Q: What chemical problem does this site pose for a binder?

A: It mixes polar and greasy surfaces. The target, a phosphotransferase system EIIB component type 2/3 domain-containing protein from the Terrabacteria group, presents loop backbone, threonine hydroxyls and charged groups alongside hydrophobic side chains. A binder has to cover the nonpolar parts while compensating any polar group it strips of water. The structures and binding effects discussed here are all predicted, not measured.

Q: The target sequence is: MRTYRILSACGTGIATSTVASETCKRLLAERGIPSVDISECKALEVVGRAEIFNPDVIIHTAEIPVNELKGYQTYRTLEFITGFGAEEKADEISEYLKSLE

The starting design, a 94-residue minibinder, is: SMKRRLMRLVKQIYRTIKRLPNAQLALNAALRLANVVEESDDDLELLDIAIHLAKNAMKWIRRNVNVGSSRVKEVLRELREAKEELERMKRALQ

Predicted structure:
Amino acid sequence: MRTYRILSACGTGIATSTVASETCKRLLAERGIPSVDISECKALEVVGRAEIFNPDVIIHTAEIPVNELKGYQTYRTLEFITGFGAEEKADEISEYLKSLE
Amino acid sequence: SMKRRLMRLVKQIYRTIKRLPNAQLALNAALRLANVVEESDDDLELLDIAIHLAKNAMKWIRRNVNVGSSRVKEVLRELREAKEELERMKRALQ
Repeated sequence: MRTYRILSACGTGIATSTVASETCKRLLAERGIPSVDISECKALEVVGRAEIFNPDVIIHTAEIPVNELKGYQTYRTLEFITGFGAEEKADEISEYLKSLE
Repeated sequence: SMKRRLMRLVKQIYRTIKRLPNAQLALNAALRLANVVEESDDDLELLDIAIHLAKNAMKWIRRNVNVGSSRVKEVLRELREAKEELERMKRALQ
């Protein structure tokens, strides 16, 4: 199992992407994905950062321009901030990552 | 200011949920949000998170707490009112 790349995007500060990233890492480890490389950015930077980082998946708490991110799987992860639905969201993400081999 | 109103509503949500026994999941969610509000300047993102909190706290309470008591009905009403205020704040920004 390889290390997956996750791009985590939030609003104008990075506090929400940090909280979402920490929760995401923990929940993916519980689901058999112990090694992820997470890069955090602002939503305004996400298109450019995706081209450089080439993530396996993009998670975000702020709205992002999904039309400009075709080819990337994205998940809005408010659940990783509030905790409500976080397990189910992590199931979805882990299922997707495992499908990439 | 928007940030001051938002923090007031998050604290109100916390105090409202605190009136219920065995609601630790919802209390933890409200505390986590309060910390994020202090560290972020994206009002639309924060409003979306706060709306998610209020909506899902009500959903959790309806599923996991006995809704027959007047206390629970009052808590649900107060959460709905907070959610509606947050939604109005969001519309005002758009």

Round one is p.Asn56Gly, in binder helix 3, where the asparagine rests against target Phe84. Does it improve complementarity at the interface?

A: Yes, predicted binding improves, and this becomes the current lead. Gly56 hardly reaches Phe84, so the gain may come from removing a polar side chain from beside the aromatic ring.

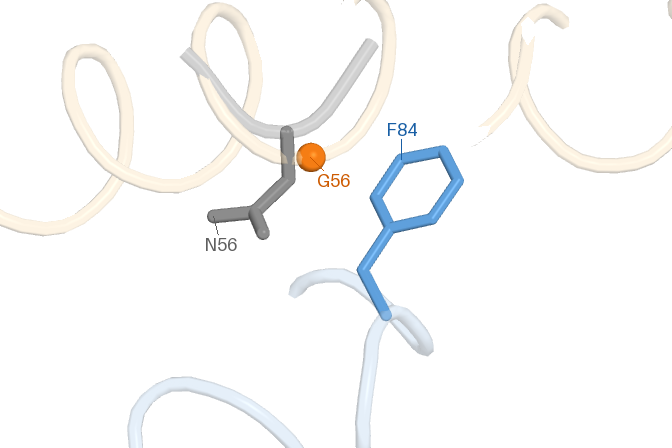
The p.Asn56Gly substitution beside target Phe84, with the old side chain in gray, the new in orange and the target in blue. These views use one predicted model apiece and draw its polar contacts as dashes; the text counts only contacts that most of the models share.

Q: Binder Glu45, in helix 3, hydrogen-bonds to the target's Gly11 backbone and Thr61, nestling against Thr16 and Ala62. What's the effect of p.Glu45Gln?

A: Negative, by prediction, so the lead stands. Gln45 keeps those bonds and adds others to target Thr16 and the Ala62 backbone, while binder Glu39 leaves target Ala15. Since the shape scarcely changes, this pocket probably prefers a negative charge.

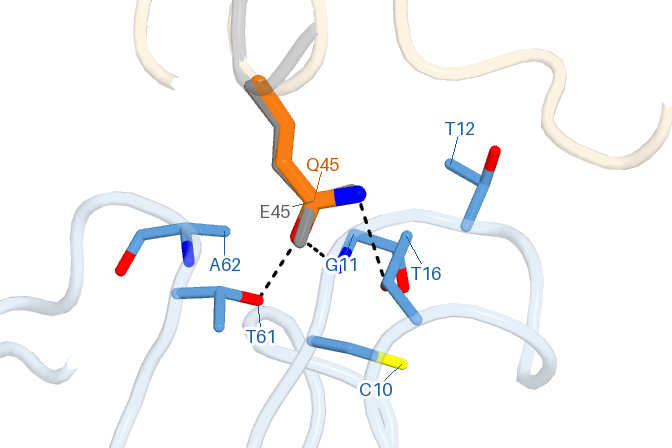
The p.Glu45Gln substitution among target Gly11, Thr16, Thr61 and Ala62.

Q: Also in helix 3, Asp48 forms a salt bridge with target Arg76, Leu53 grazes target Thr82 and Phe84, and Ala57 meets Phe84. Rate p.Glu45Gln/p.Asp48Ser/p.Leu53Thr/p.Ala57Lys: helps, hurts, or neutral?

A: Hurts badly in the prediction, and the set is dropped. No reliable bound arrangement emerges. Losing both carboxylates is a plausible cause, but the substitutions can't be judged separately.

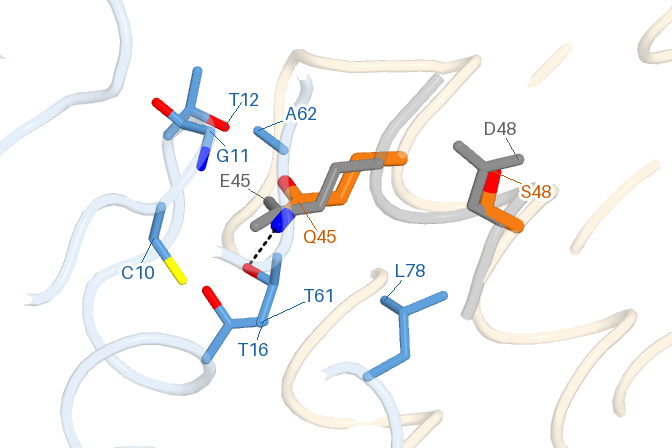
The p.Glu45Gln/p.Asp48Ser pair with target Gly11, Thr16, Thr61 and Leu78.

Q: Ala29, in binder helix 2, lies against target Thr82 and Phe84. Does the p.Ala29Met variant bind less or more avidly than the current lead?

A: Less avidly, as modelled, so alanine stays. Met29 touches target Thr82 and Gly83, while binder Arg32 loses its bond to the Thr82 backbone and binder Glu39 leaves target Ala15. In this design, the longer chain may unsettle its neighbours.

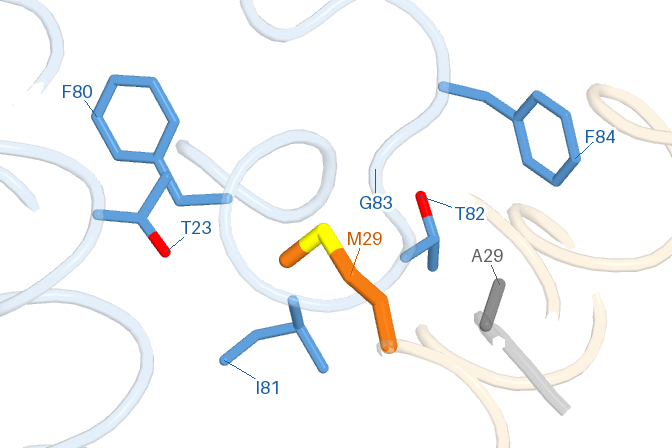
The p.Ala29Met substitution near target Thr82, Gly83 and Phe84.

Q: Leu25, in the same helix, leans on target Phe84. Say whether p.Leu25Phe raises binding.

A: It does, according to the prediction, and it joins Gly56 in the lead. Phe25 covers target Gly83 as well as Phe84, though that added contact alone may not explain the gain.

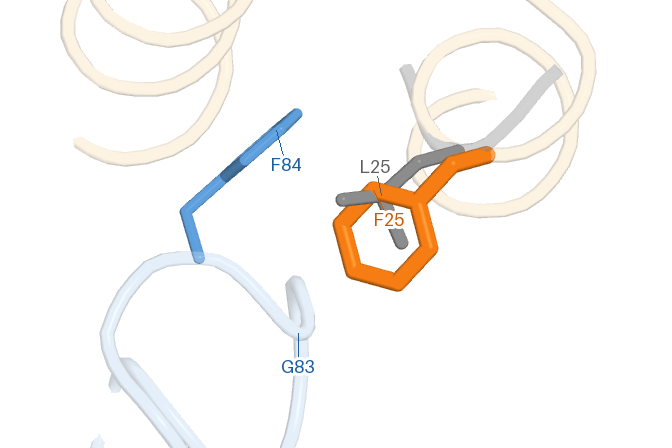
The p.Leu25Phe substitution beside target Gly83 and Phe84.

Q: In this lead, binder Glu45 hydrogen-bonds to target Thr16, Thr61 and the Gly11 backbone. Does p.Glu45Tyr improve the fit?

A: No, predicted binding worsens sharply, and glutamate stays. Tyr45 still bonds to the threonines but not to Gly11. Binder Ser40 gains a bond to target Thr12, while binder Arg32, Glu39 and Asp42 lose contacts. A bulky, neutral ring seems a poor stand-in for a carboxylate.

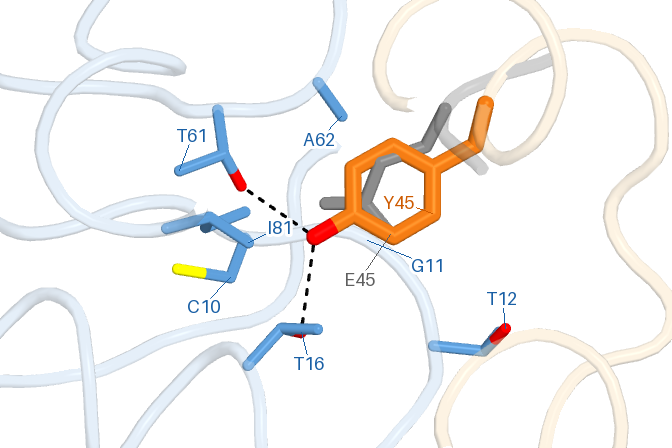
The p.Glu45Tyr substitution among target Gly11, Thr16, Thr61 and Ala62.

Q: The binder's Ala82, in helix 4, has no lasting contact with the target. What does p.Ala82Phe do to binding?

A: Neutral is the prediction, and it isn't kept. The phenylalanine doesn't engage the target either, presumably because it lies outside the interface.

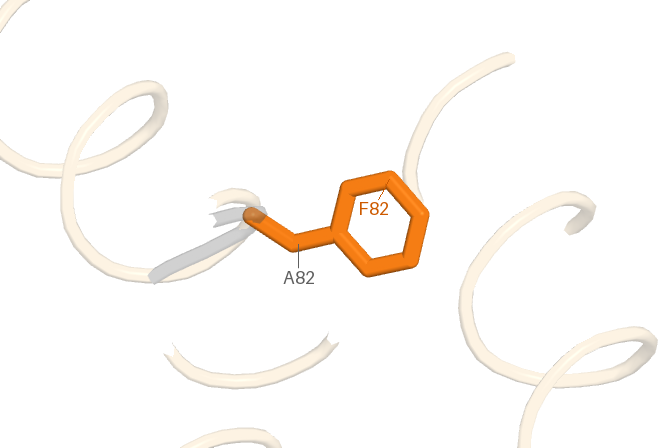
The binder's p.Ala82Phe substitution, with no target residue near enough to draw.

Q: Arg32, in binder helix 2, hydrogen-bonds to the backbone of target Ile81 and Thr82. How would you rate p.Arg32Phe?

A: Neutral, as computed, so arginine remains. Phe32 settles against target Ala15, Thr16, Val19 and Ile81, and nearby contacts shift, with binder Glu45 losing its bond to Thr16. New hydrophobic contact may roughly repay the lost hydrogen bonds.

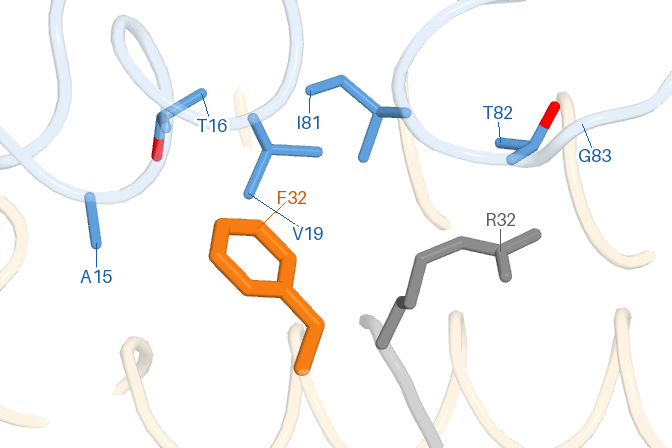
The p.Arg32Phe substitution with target Ala15, Thr16, Val19 and Ile81.

Q: Back to binder Glu45, bonded to target Gly11, Thr16 and Thr61. Does p.Glu45Leu bind less or more avidly than the current lead?

A: Less avidly, the prediction says, and it is set aside. Leu45 touches Thr61 and Ala62, but its side chain cannot hydrogen-bond, and binder Asp42 loses contact with Gly11. The pocket's polar groups are probably left without a partner.

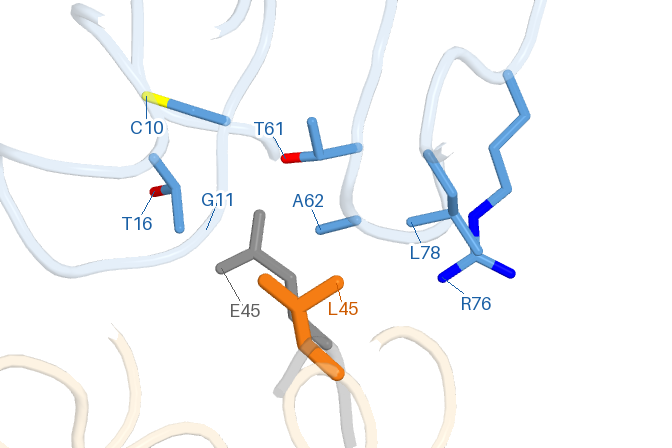
The p.Glu45Leu substitution among target Gly11, Thr16, Thr61 and Ala62.

Q: In binder helix 2, Glu39 touches target Ala15, while Leu33 has no stable target contact; nor do Ala50 and Met58 in helix 3. Say whether p.Leu33Val/p.Glu39Lys/p.Ala50Met/p.Met58Arg raises binding.

A: It does in the prediction, and all four enter the lead. Val33 reaches target Thr82, Lys39 keeps the Ala15 contact, and Met50 and Arg58 stay off the interface. Binder Arg32 trades its bond to the Thr82 backbone for bonds to target Thr23 and the Phe80 backbone. Helix 2 may sit better, but no single substitution can take the credit.

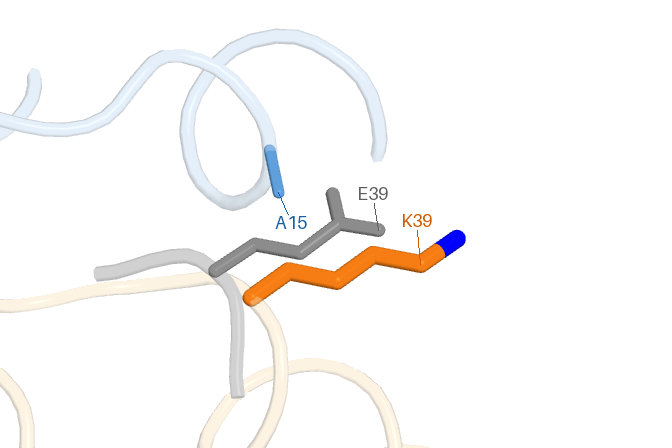
The p.Glu39Lys substitution beside target Ala15.

Q: Binder Phe25 lies over target Gly83 and Phe84. Does p.Phe25Glu improve complementarity?

A: No, predicted binding is about unchanged, and Phe25 stays. Glu25 makes no persistent contact, binder Ala26 loses Phe84, and binder Asp42 gains contact with target Thr12. The contacts don't explain why phenylalanine beats leucine earlier yet only ties with glutamate here.

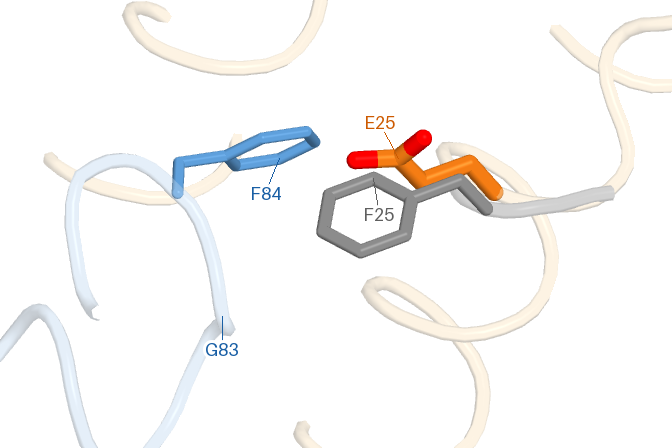
The p.Phe25Glu substitution near target Gly83 and Phe84.

Q: Binder Ala29 now rests on target Phe84. What's the effect of p.Ala29Ser?

A: Neutral, as modelled, so the lead is unchanged. Ser29 keeps that contact and hydrogen-bonds to the target's Thr82 backbone, while binder Glu45 loses its bond to target Thr16. The new bond may only repay the cost of taking a hydroxyl out of water.

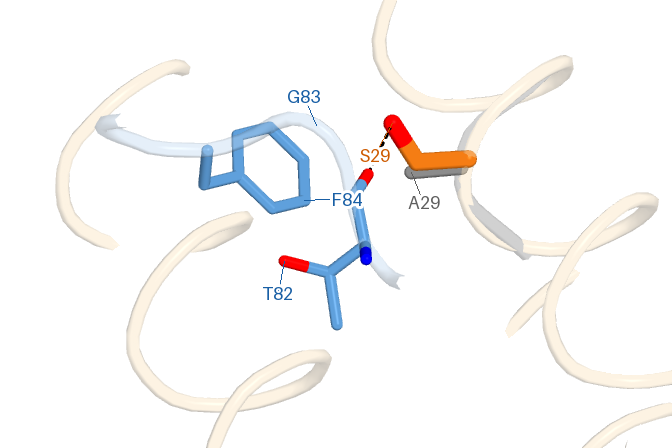
The p.Ala29Ser substitution with target Thr82, Gly83 and Phe84.

Q: Binder Val33 touches target Thr82, the binder's loop residue Asp42 meets target Gly11 and Thr12, and Glu45 fills its pocket. His52, in binder helix 3, bonds to Thr82 amid target Leu78, Glu79 and Phe84. Rate p.Val33Arg/p.Asp42Gln/p.Glu45Asp/p.His52Asp.

A: Hurts severely, by prediction, and none is kept. The binder can't be placed with confidence. Asp45 may be too short for the pocket, and Asp52 could repel target Glu79, but neither effect is isolated.

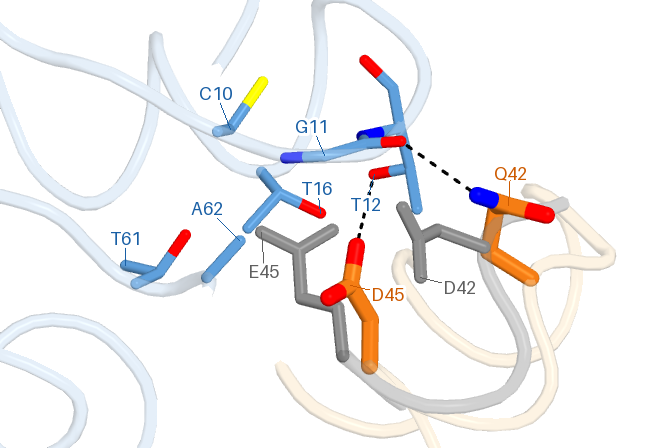
The p.Glu45Asp/p.Asp42Gln pair with target Gly11, Thr12, Thr16 and Thr61.

Q: Binder Val36 contacts target Thr16, and binder Ile49 contacts target Ile81. Binder Ala57 meets target Phe84, which Gly56 only skims. Is p.Val36Ala/p.Ile49Leu/p.Gly56Asp/p.Ala57Glu a less or more avid binder than the current lead?

A: Less avid, as computed, so it is dropped. Ala36 nearly loses Thr16, Leu49 spans target Leu78 and Ili81's shared surface, and Asp56 and Glu57 both press against Phe84. Binder Ala26, Arg32 and Val33 lose contacts. Acids beside the ring and a looser helix 2 could each contribute.

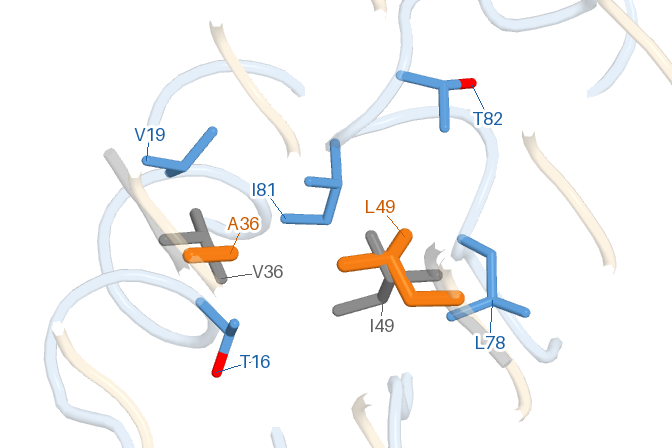
The p.Ile49Leu/p.Val36Ala pair with target Thr16, Leu78 and Ile81.

Q: Along binder helix 3, Glu45 occupies its pocket, Ile49 meets target Ile81, Leu53 brushes target Thr82 and Phe84, and Trp60 lies against Phe84. What's the effect of p.Glu45Ser/p.Ile49Leu/p.Leu53Val/p.Trp60Glu?

A: Negative, strongly so in the prediction, and the lead stands. Ser45 scarcely reaches target Thr61 and Ala62, and Glu60 only grazes Phe84. Leu49 adds target Leu78 and Val53 meets Thr82, but weakening both the polar pocket and the aromatic contact probably outweighs that.

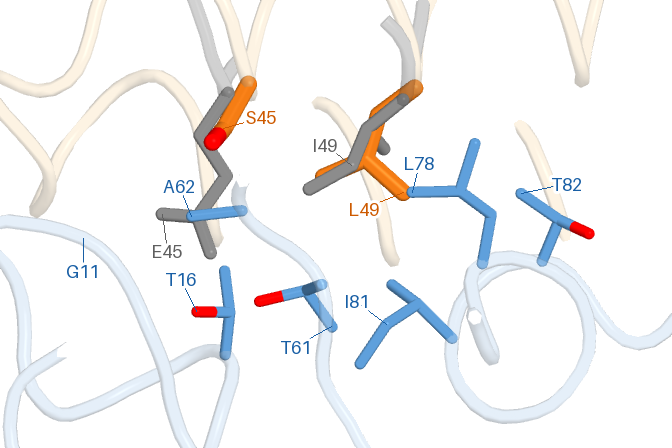
The p.Glu45Ser/p.Ile49Leu pair with target Thr61, Ala62, Leu78 and Ile81.

Q: Binder Ala29 still touches target Phe84, but the lead has changed since round four. Does p.Ala29Met help, hurt, or come out neutral here?

A: Neutral this time, as predicted, and it isn't adopted. Met29 reaches target Thr82, Gly83 and Phe84, while binder Phe25 loses Gly83 and binder Arg32 loses its bonds to target Thr23 and Phe80. Methionine again seems to disturb its neighbours, at a net cost that depends on the surrounding sequence.

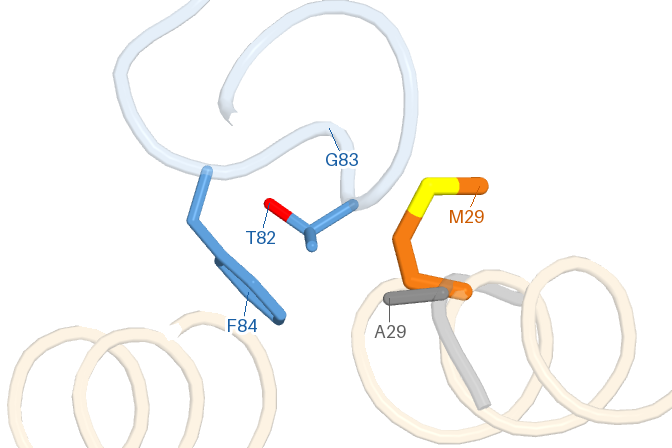
The p.Ala29Met substitution beside target Thr82, Gly83 and Phe84.

Q: Binder Phe25, Ala26 and Ala57 all border target Phe84, and the binder's loop residue Asp41 skims target Thr12. Say whether p.Phe25Tyr/p.Ala26Leu/p.Asp41Gly/p.Ala57Glu raises binding.

A: It doesn't; predicted binding is flat, and the lead stays. Tyr25, Leu26 and Glu57 all touch Phe84, and Gly41 remains marginal. This edge appears tolerant, so Glu57 alone may not account for the loss in round fourteen.

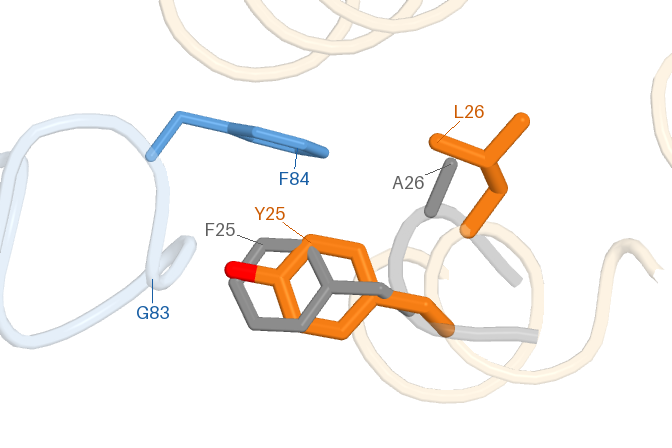
The p.Phe25Tyr/p.Ala26Leu pair near target Gly83 and Phe84.

Q: Binder Asp48 pairs with target Arg76 but also sits near the like-charged target Glu63. Does p.Asp48Ile improve complementarity?

A: No, modelled binding worsens, so aspartate stays. Ile48 lies against target Arg76 and Leu78 without the salt bridge, and binder Val33, Glu45 and Ile49 lose contacts. The ion pair is probably worth more than relief from the repulsion.

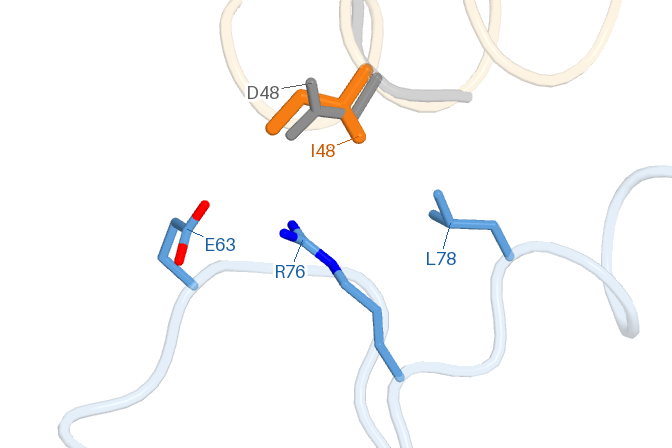
The p.Asp48Ile substitution among target Glu63, Arg76 and Leu78.

Q: Binder Ala29, Val36 and Ile49 touch target Phe84, Thr16 and Ile81 respectively, and binder Arg32 bonds to target Thr23 and the Phe80 and Ile81 backbone. What's the effect of p.Ala29Tyr/p.Arg32Glu/p.Val36Thr/p.Ile49Phe?

A: Negative, by a wide predicted margin, and the set is discarded. There is no trustworthy complex to inspect. The new rings may crowd the interface, and glutamate can't donate hydrogen bonds as arginine does, but the blame can't be apportioned.

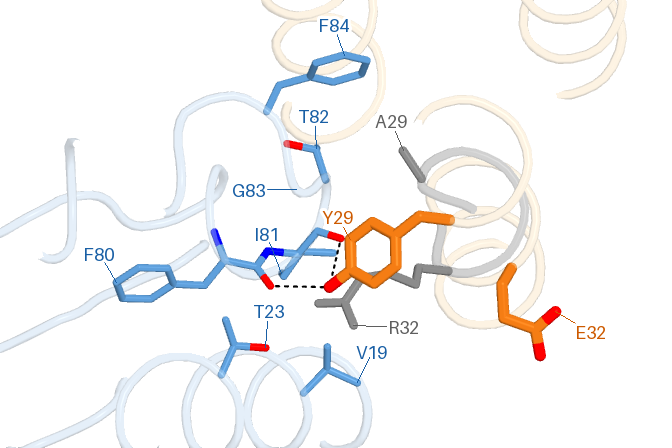
The p.Ala29Tyr/p.Arg32Glu pair with target Thr23, Phe80, Ile81 and Phe84.

Q: Which design comes out best overall?

A: The one carrying p.Leu25Phe/p.Leu33Val/p.Glu39Lys/p.Ala50Met/p.Asn56Gly/p.Met58Arg. It is predicted to bind far better than the start, with a confidently modelled interface.

Its sequence is: SMKRRLMRLVKQIYRTIKRLPNAQFALNAALRVANVVEKSDDDLELLDIMIHLAKGARKWIRRNVNVGSSRVKEVLRELREAKEELERMKRALQ

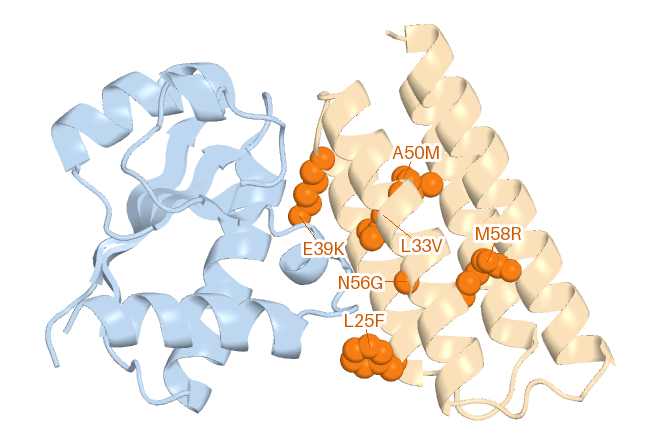
The whole final complex, with the target pale blue, the binder pale orange and side chains that differ from the start as orange spheres.

Q: So what does this target want from a binder?

A: The predictions favor acidic anchors on binder helix 3: Glu45 for the pocket formed by target Gly11, Thr16, Thr61 and Ala62, and Asp48 for target Arg76. Nearby, binder Ile49, His52 and Trp60 cover the target's stretch from Leu78 to Phe84, though none is varied alone.

Around target Phe84, they favor glycine over asparagine at binder position 56 and phenylalanine over leucine at 25, although glutamate does about as well there in a later lead. A small residue suffices at binder position 29, and 32 accepts either arginine's hydrogen bonds or phenylalanine's hydrophobic contact. Binder Val33, Lys39, Met50 and Arg58 are supported only as a group.

They argue against replacing either anchor with a neutral side chain, even a similarly shaped one, and against changing several central contacts at once. Extra bulk or an extra hydrogen bond at binder position 29 brings no predicted gain.